The target was the HTH-type transcriptional regulator MerD from Acinetobacter calcoaceticus.

Target sequence: MSAYTVSRLALDAGVSVHIVRDYLLRGLLRPVACTTGGYGLFDDTALQRLRFVRAAFEAGIGLDALARLCRALDAADGDGASAQLAVLRQLVERRREALASLEMQLAAMPTEPAQHAESLP

Starting minibinder sequence: SDEEEAEENRTLAEEFQPILNDVMKNHRKVLKNKSKLSKEKIRKAKANMLKILRALRNAAEGRIASSKKPSAVLDDLHRKITAAIEEVEKLN

Predicted structure:
Amino acid sequence: MSAYTVSRLALDAGVSVHIVRDYLLRGLLRPVACTTGGYGLFDDTALQRLRFVRAAFEAGIGLDALARLCRALDAADGDGASAQLAVLRQLVERRREALASLEMQLAAMPTEPAQHAESLP
Amino acid sequence: SDEEEAEENRTLAEEFQPILNDVMKNHRKVLKNKSKLSKEKIRKAKANMLKILRALRNAAEGRIASSKKPSAVLDDLHRKITAAIEEVEKLN
């Protein structure tokens, strides 16, 4: 499908309509066309961006950084988009390192008290 | 399943109908006020209406092409959108 309403975009991305509208206000999404009565029409690029933004947000990347990238892309500002991609890659790398460190700590965490390794009532 | 496909086709038509209605409402408004509008405003309005209608038609055609069985609902939707495009193309 190459044309989406707000409701269809939300359904296909697995988010609420509220999230789609919030992302529109933040500049994370934009319609390809709008009717005079205010109906927004979206294309496959919008669905792909919504999925990307959701994945990045759920990975702990802030919406402000994502909005700066989206605005640069929408303005056809190649240098600005490249700069924002570099920022995002650095944020993703730091998150990956933090998660790897946490996973090591969880793996090393004792599951039994040091003084009572096999206590039975 | 055949029931899921039929429901999706009906839902698509229900979602597209208000958009089609709003475009054609604007088309009637432009026609009514044609003598008051500059040629540039008419041209921009026409281009926007066709952009929306063609996007809707392309989506309906894609759904028709991917459907396992013919769908009267999709065929009716496609016919309505095509007629709307023909009307808007006559503007100026």

All structures and mutational effects described here came from computation, and none was measured in the laboratory.

The first variant combined N58I and S66R in the binder's second helix, and it scored about level with the start. Neither Asn58 nor Ser66 had held a steady contact, and their replacements only grazed the target's N-terminus, Ile58 at Ser2 and Arg66 at Met1. The starting design was retained.

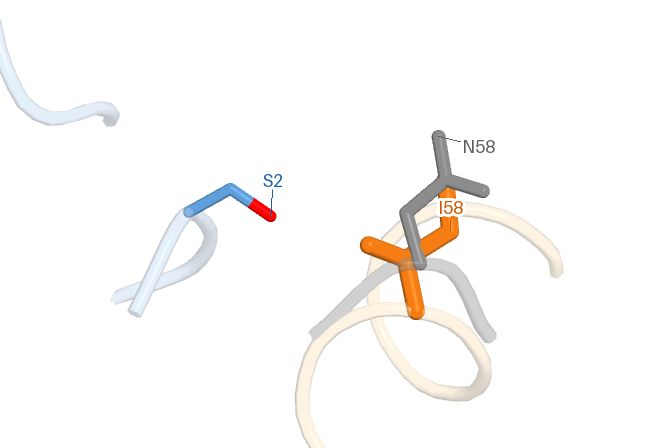
The N58I mutation near target Ser2, with the old side chain in gray, the new one in orange and the target residue in blue. Only one of the repeated predictions is pictured each time, with dashes for its possible hydrogen bonds; the text goes by what most predictions agree on, which may be fewer bonds.

Combining the same pair with L12I, in the first helix, was predicted to impair binding slightly. Unlike Leu12, Ile12 brushed the target's Arg8. Binder Glu15 stopped packing against that arginine and gained a hydrogen bond to target Thr5. These small shifts offered no clear explanation, and the mutations were set aside.

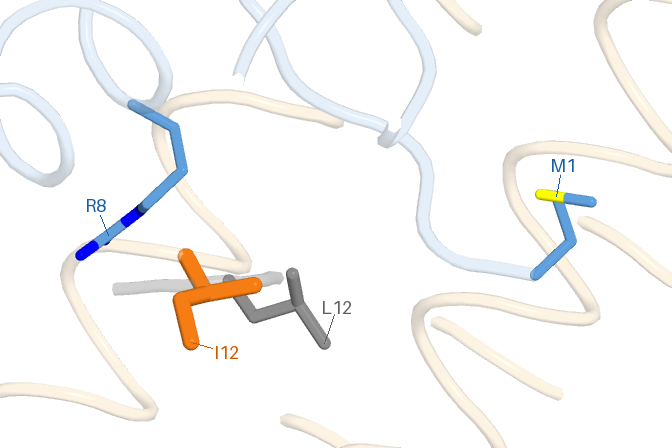
The L12I mutation, shown with target Met1 and Arg8.

A55V and L56F enlarged two neighbors in the second helix and gave a far poorer predicted binder. Both new side chains lay against target Leu41, as Leu56 had. Elsewhere, binder Phe16 settled onto the target's N-terminal loop, while Glu15 lost its salt bridge and packing with target Arg8. The added bulk may have shifted the binder's seating, though neither mutation could be blamed alone. Both were dropped.

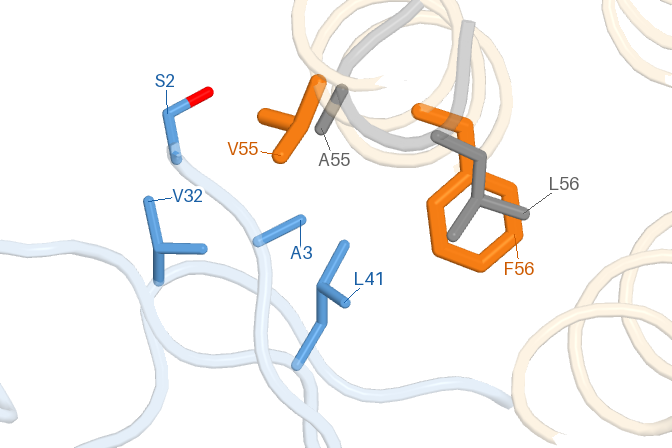
A55V and L56F, with target Ser2, Ala3, Val32 and Leu41.

A55L on its own was predicted to improve binding. Ala55 had scarcely reached the target's Ala3 and Leu41, whereas leucine rested against Leu41, a nonpolar strand residue, and binder Ile19 joined it there. The longer side chain probably filled hydrophobic space that a methyl group had left open. This became the best design so far.

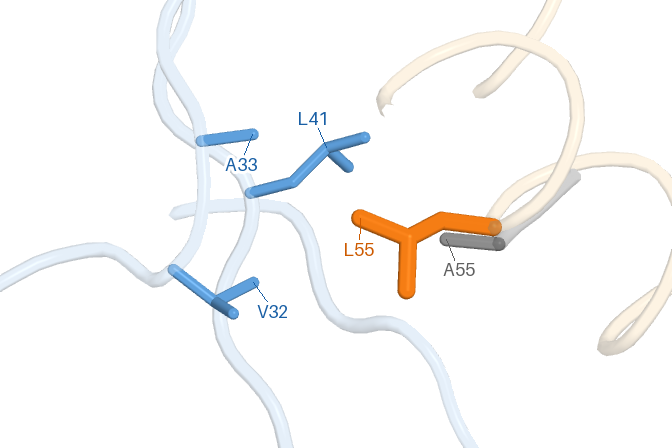
The A55L mutation beside target Val32, Ala33 and Leu41.

On that background, F16L, L56A and S66R left predicted binding essentially unchanged and were not kept. In the first helix, Phe16 had skimmed target Ala3, while Leu16 leaned on target Thr5. Ala56 largely withdrew from target Leu41, and Arg66 brought its positive charge near that of target Arg8. Binder Glu15 lost its salt bridge but gained contacts with target Thr5 and Ser7, so gains and losses may have canceled.

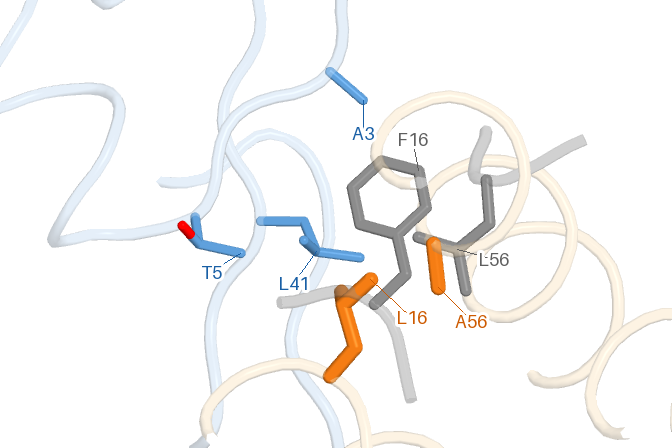
F16L and L56A, with target Ala3, Thr5 and Leu41.

L12I, N58I and S66R then returned, now alongside Leu55, and scored slightly above the best design so far. Ile12 again brushed target Arg8, Ile58 touched target Met1 as lightly as Asn58 had, and Arg66 found no steady partner. The clearest gain was indirect, a salt bridge from binder Glu8 to target Arg8. All three were carried forward. The same set had been slightly disfavored with Ala55, so its small effect seemed to depend on the background.

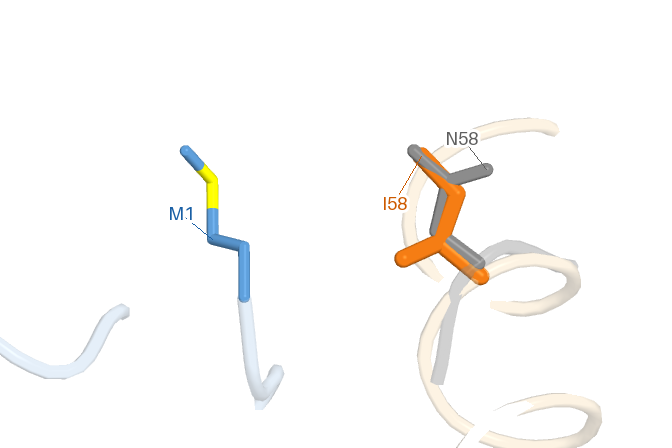
The N58I mutation, shown with target Met1.

T11K and D22N in the first helix, together with I52N in the second, were strongly disfavored by the calculation and discarded. Lys11, like the threonine, hardly met target Arg8. Asn22 preserved the hydrogen bonds to target Thr35 and the Gly37 backbone but no longer packed against Thr35. Asn52 placed an amide where isoleucine had covered target Thr35 and Leu41. Burying a polar group there may have cost more than its new hydrogen bond to the target's Cys34 backbone repaid, although this variant did not separate the three effects.

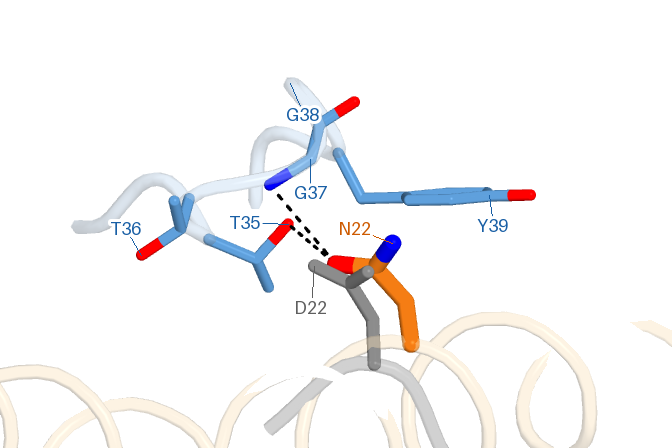
The D22N mutation, with the target segment from Thr35 to Tyr39.

R10E, P18R and K51R made no appreciable difference to the prediction and were not adopted. Binder position 10 stayed out of contact with either charge. Farther along the first helix, Arg18 only grazed the target's Tyr39, on which proline had rested. In the second helix, Arg51 kept lysine's hydrogen bond to the target's Val32 backbone but gave up packing against that residue. New contacts from binder Glu15 to target Thr5 and Ser7 perhaps made up for the losses.

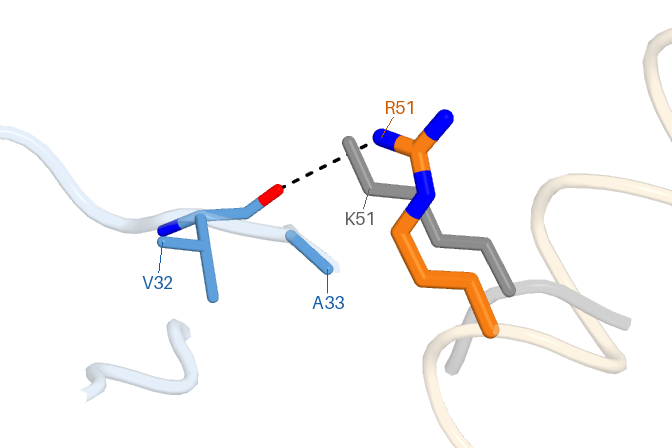
The K51R mutation beside target Val32 and Ala33.

S35G, toward the end of the binder's first helix, was neutral in the calculation. Neither serine nor glycine had a steady contact with the target. Glycine can loosen a helix, but no penalty was apparent here, and Ser35 stayed.

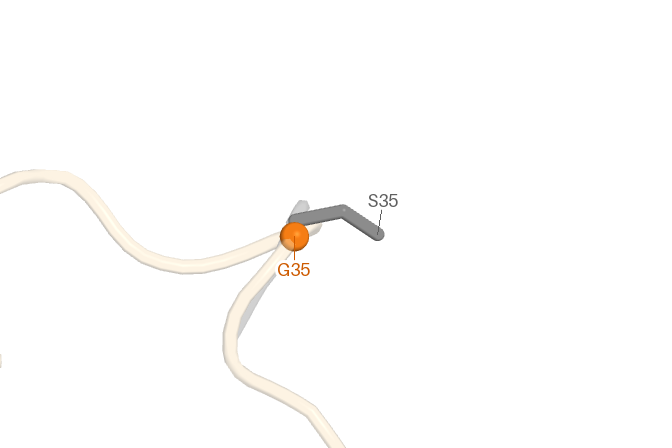
The S35G mutation, with no target residue near enough to be drawn.

R63Q in the second helix and L77I in the third were predicted to boost binding slightly. Arg63 had lacked a stable partner, whereas Gln63 formed a hydrogen bond with target Arg8, and a neutral amide plausibly suited that positive neighbor better. Binder Glu15 exchanged its salt bridge for hydrogen bonds to the backbone of target Val6 and Ser7. Position 77 stayed off the interface, although an indirect contribution could not be excluded. Both mutations entered the best design so far.

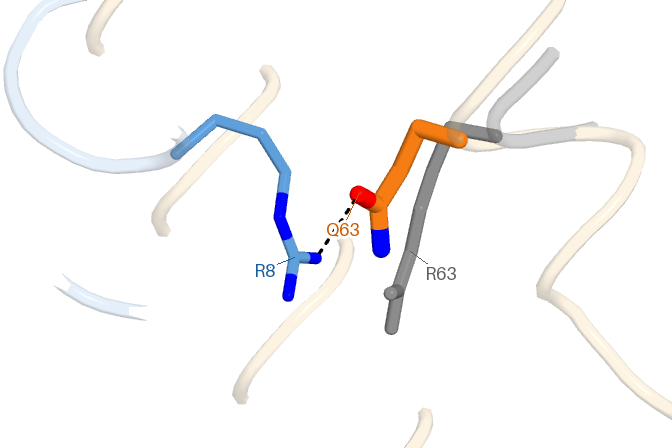
The R63Q mutation and target Arg8, with the earlier binder superimposed on the new pose.

The reversion R66S scored about the same as that design. By now Arg66 formed a salt bridge with target Asp12 while lying against the like-charged target Arg8. Serine replaced this arrangement with a hydrogen bond to Arg8. Removing an attraction and a repulsion together may have been an even trade, and Arg66 remained.

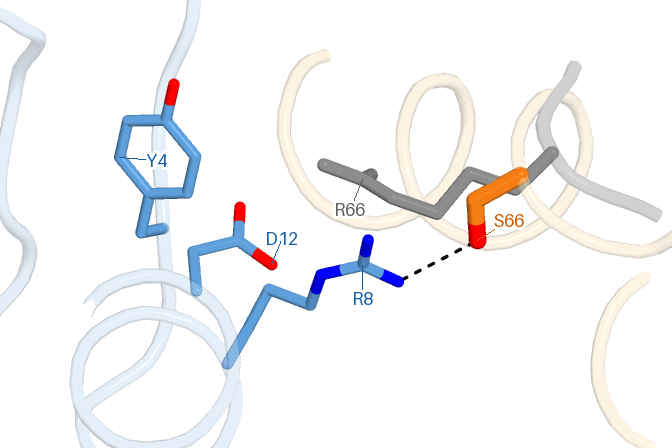
The R66S mutation, with target Tyr4, Arg8 and Asp12.

I19H with K51I was predicted to diminish binding sharply and was rejected. Ile19 had supplied a nonpolar contact with target Tyr39, while Lys51 had hydrogen-bonded to the target's Val32 backbone and lain against Ala33. The mutated binder could not be placed reliably on the target, so its new contacts were unknown, as was each mutation's share of the loss.

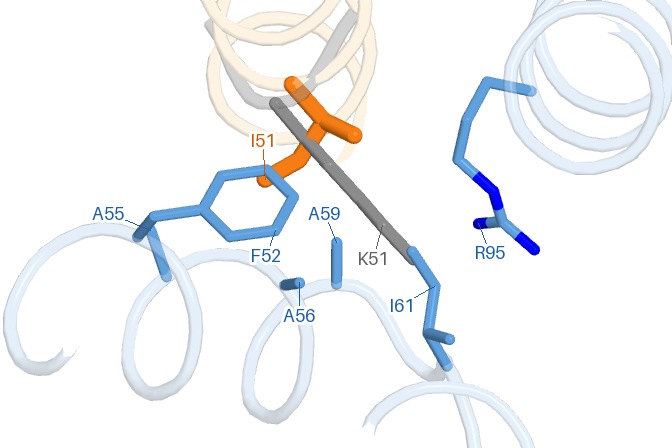
The K51I mutation, with the earlier binder superimposed on the new pose and target Phe52, Ala55, Ala56, Ala59, Ile61 and Arg95 drawn.

D22N, this time alone, was probably a poorer predicted binder. Asn22 kept aspartate's contacts with target Thr35, Gly37 and Tyr39 and even added hydrogen bonds to Thr36, so its contacts did not explain the result. A charged carboxylate may accept hydrogen bonds from this segment more strongly than an amide does. Asp22 was retained.

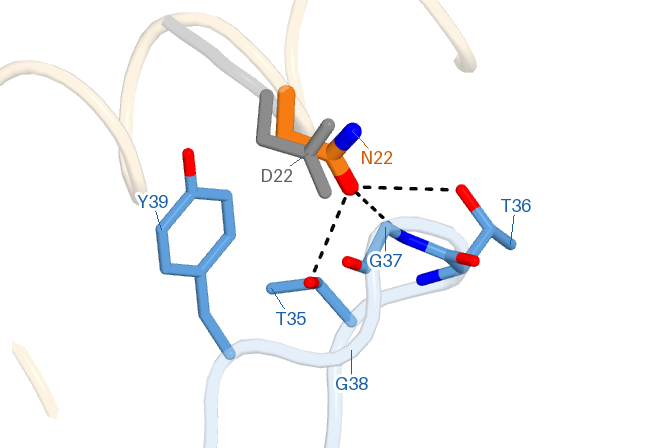
The D22N mutation beside target Thr35, Thr36, Gly37, Gly38 and Tyr39.

P18V and I19N, adjacent in the first helix, were neither favored nor disfavored by the calculation. Both new residues lay against target Tyr39, just as the old ones had. Binder position 19 thus tolerated a small polar side chain, at least next to Val18, but the pair was not carried forward.

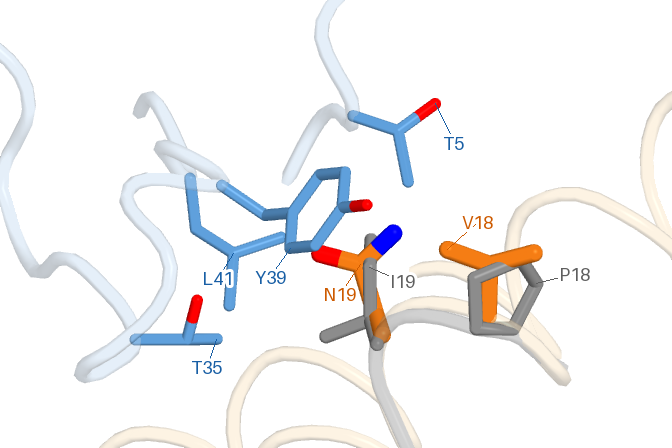
I19N and P18V, with target Thr5, Thr35, Tyr39 and Leu41.

L56A by itself scored above the best design so far and took its place. Alanine gave up most of leucine's contact with target Leu41. However, binder Ile19 moved from target Tyr39 onto Thr35 and Leu41, and binder Ala59 met target Tyr4. A smaller residue at 56 may have let the surrounding side chains settle closer. That reading fit the poor result of the Phe56 variant, while the earlier neutral variant containing Ala56 suggested that the benefit depended on the other residues present.

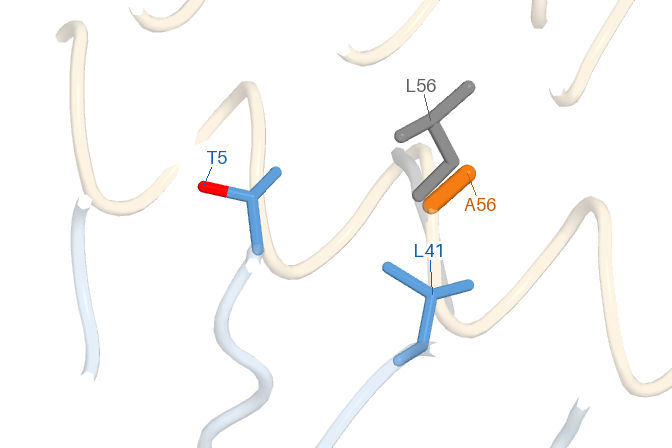
The L56A mutation, with target Thr5 and Leu41.

P18M brought no real change in predicted binding. Methionine covered target Tyr39 as proline had, and its greater length apparently added little against that ring, so Pro18 stayed.

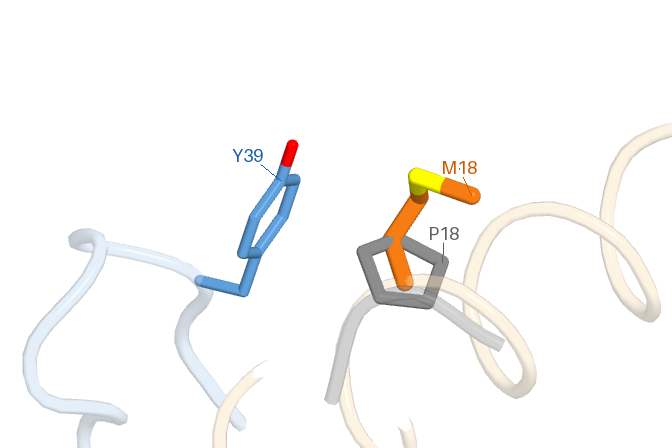
The P18M mutation beside target Tyr39.

The best design overall was therefore the one produced by the single L56A mutation. It differed from the start by L12I, A55L, L56A, N58I, R63Q, S66R and L77I, and it was a far better predicted binder, with a confidently modelled interface.

Final sequence: SDEEEAEENRTIAEEFQPILNDVMKNHRKVLKNKSKLSKEKIRKAKANMLKILRLARIAAEGQIARSKKPSAVLDDIHRKITAAIEEVEKLN

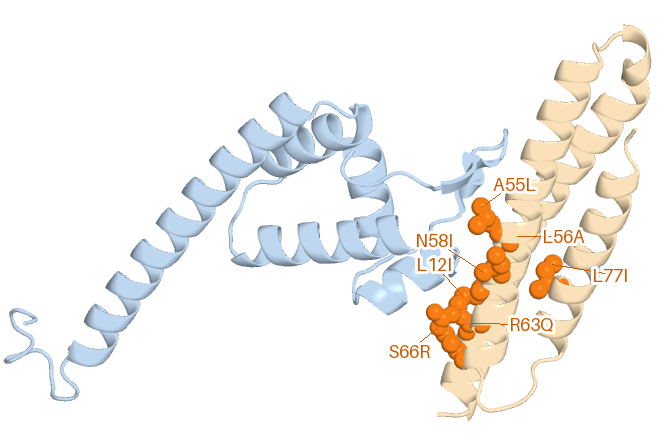
The whole final complex, with the target in pale blue, the binder in pale orange and side chains that differ from the start as orange spheres.

Taken together, the predictions favored a nonpolar center of well-matched size. Binder Ile19 and Ile52 covered the target around Thr35 and Leu41, while Leu55 reached target Ala3 and Val32, and Ile58 and Ala59 lined the target's N-terminal loop. The clearest preferences, each isolated by a single mutation, were leucine over alanine at 55 and alanine over leucine at 56.

Around that center, the favored design offered polar partners: Asp22 for target Thr35 and the Gly37 backbone, Lys51 for the target's Val32 backbone, Glu15 for target Thr5 and Ser7, and Glu8 and Gln63 for target Arg8. Binder positions 18, 35 and 66 tolerated substitution. The predictions argued against pairing Val55 with a bulky Phe56, and probably against removing the charge at 22. They also suggested avoiding a polar residue at 52, or histidine at 19 together with a nonpolar residue at 51, although those warnings rested on combined mutations.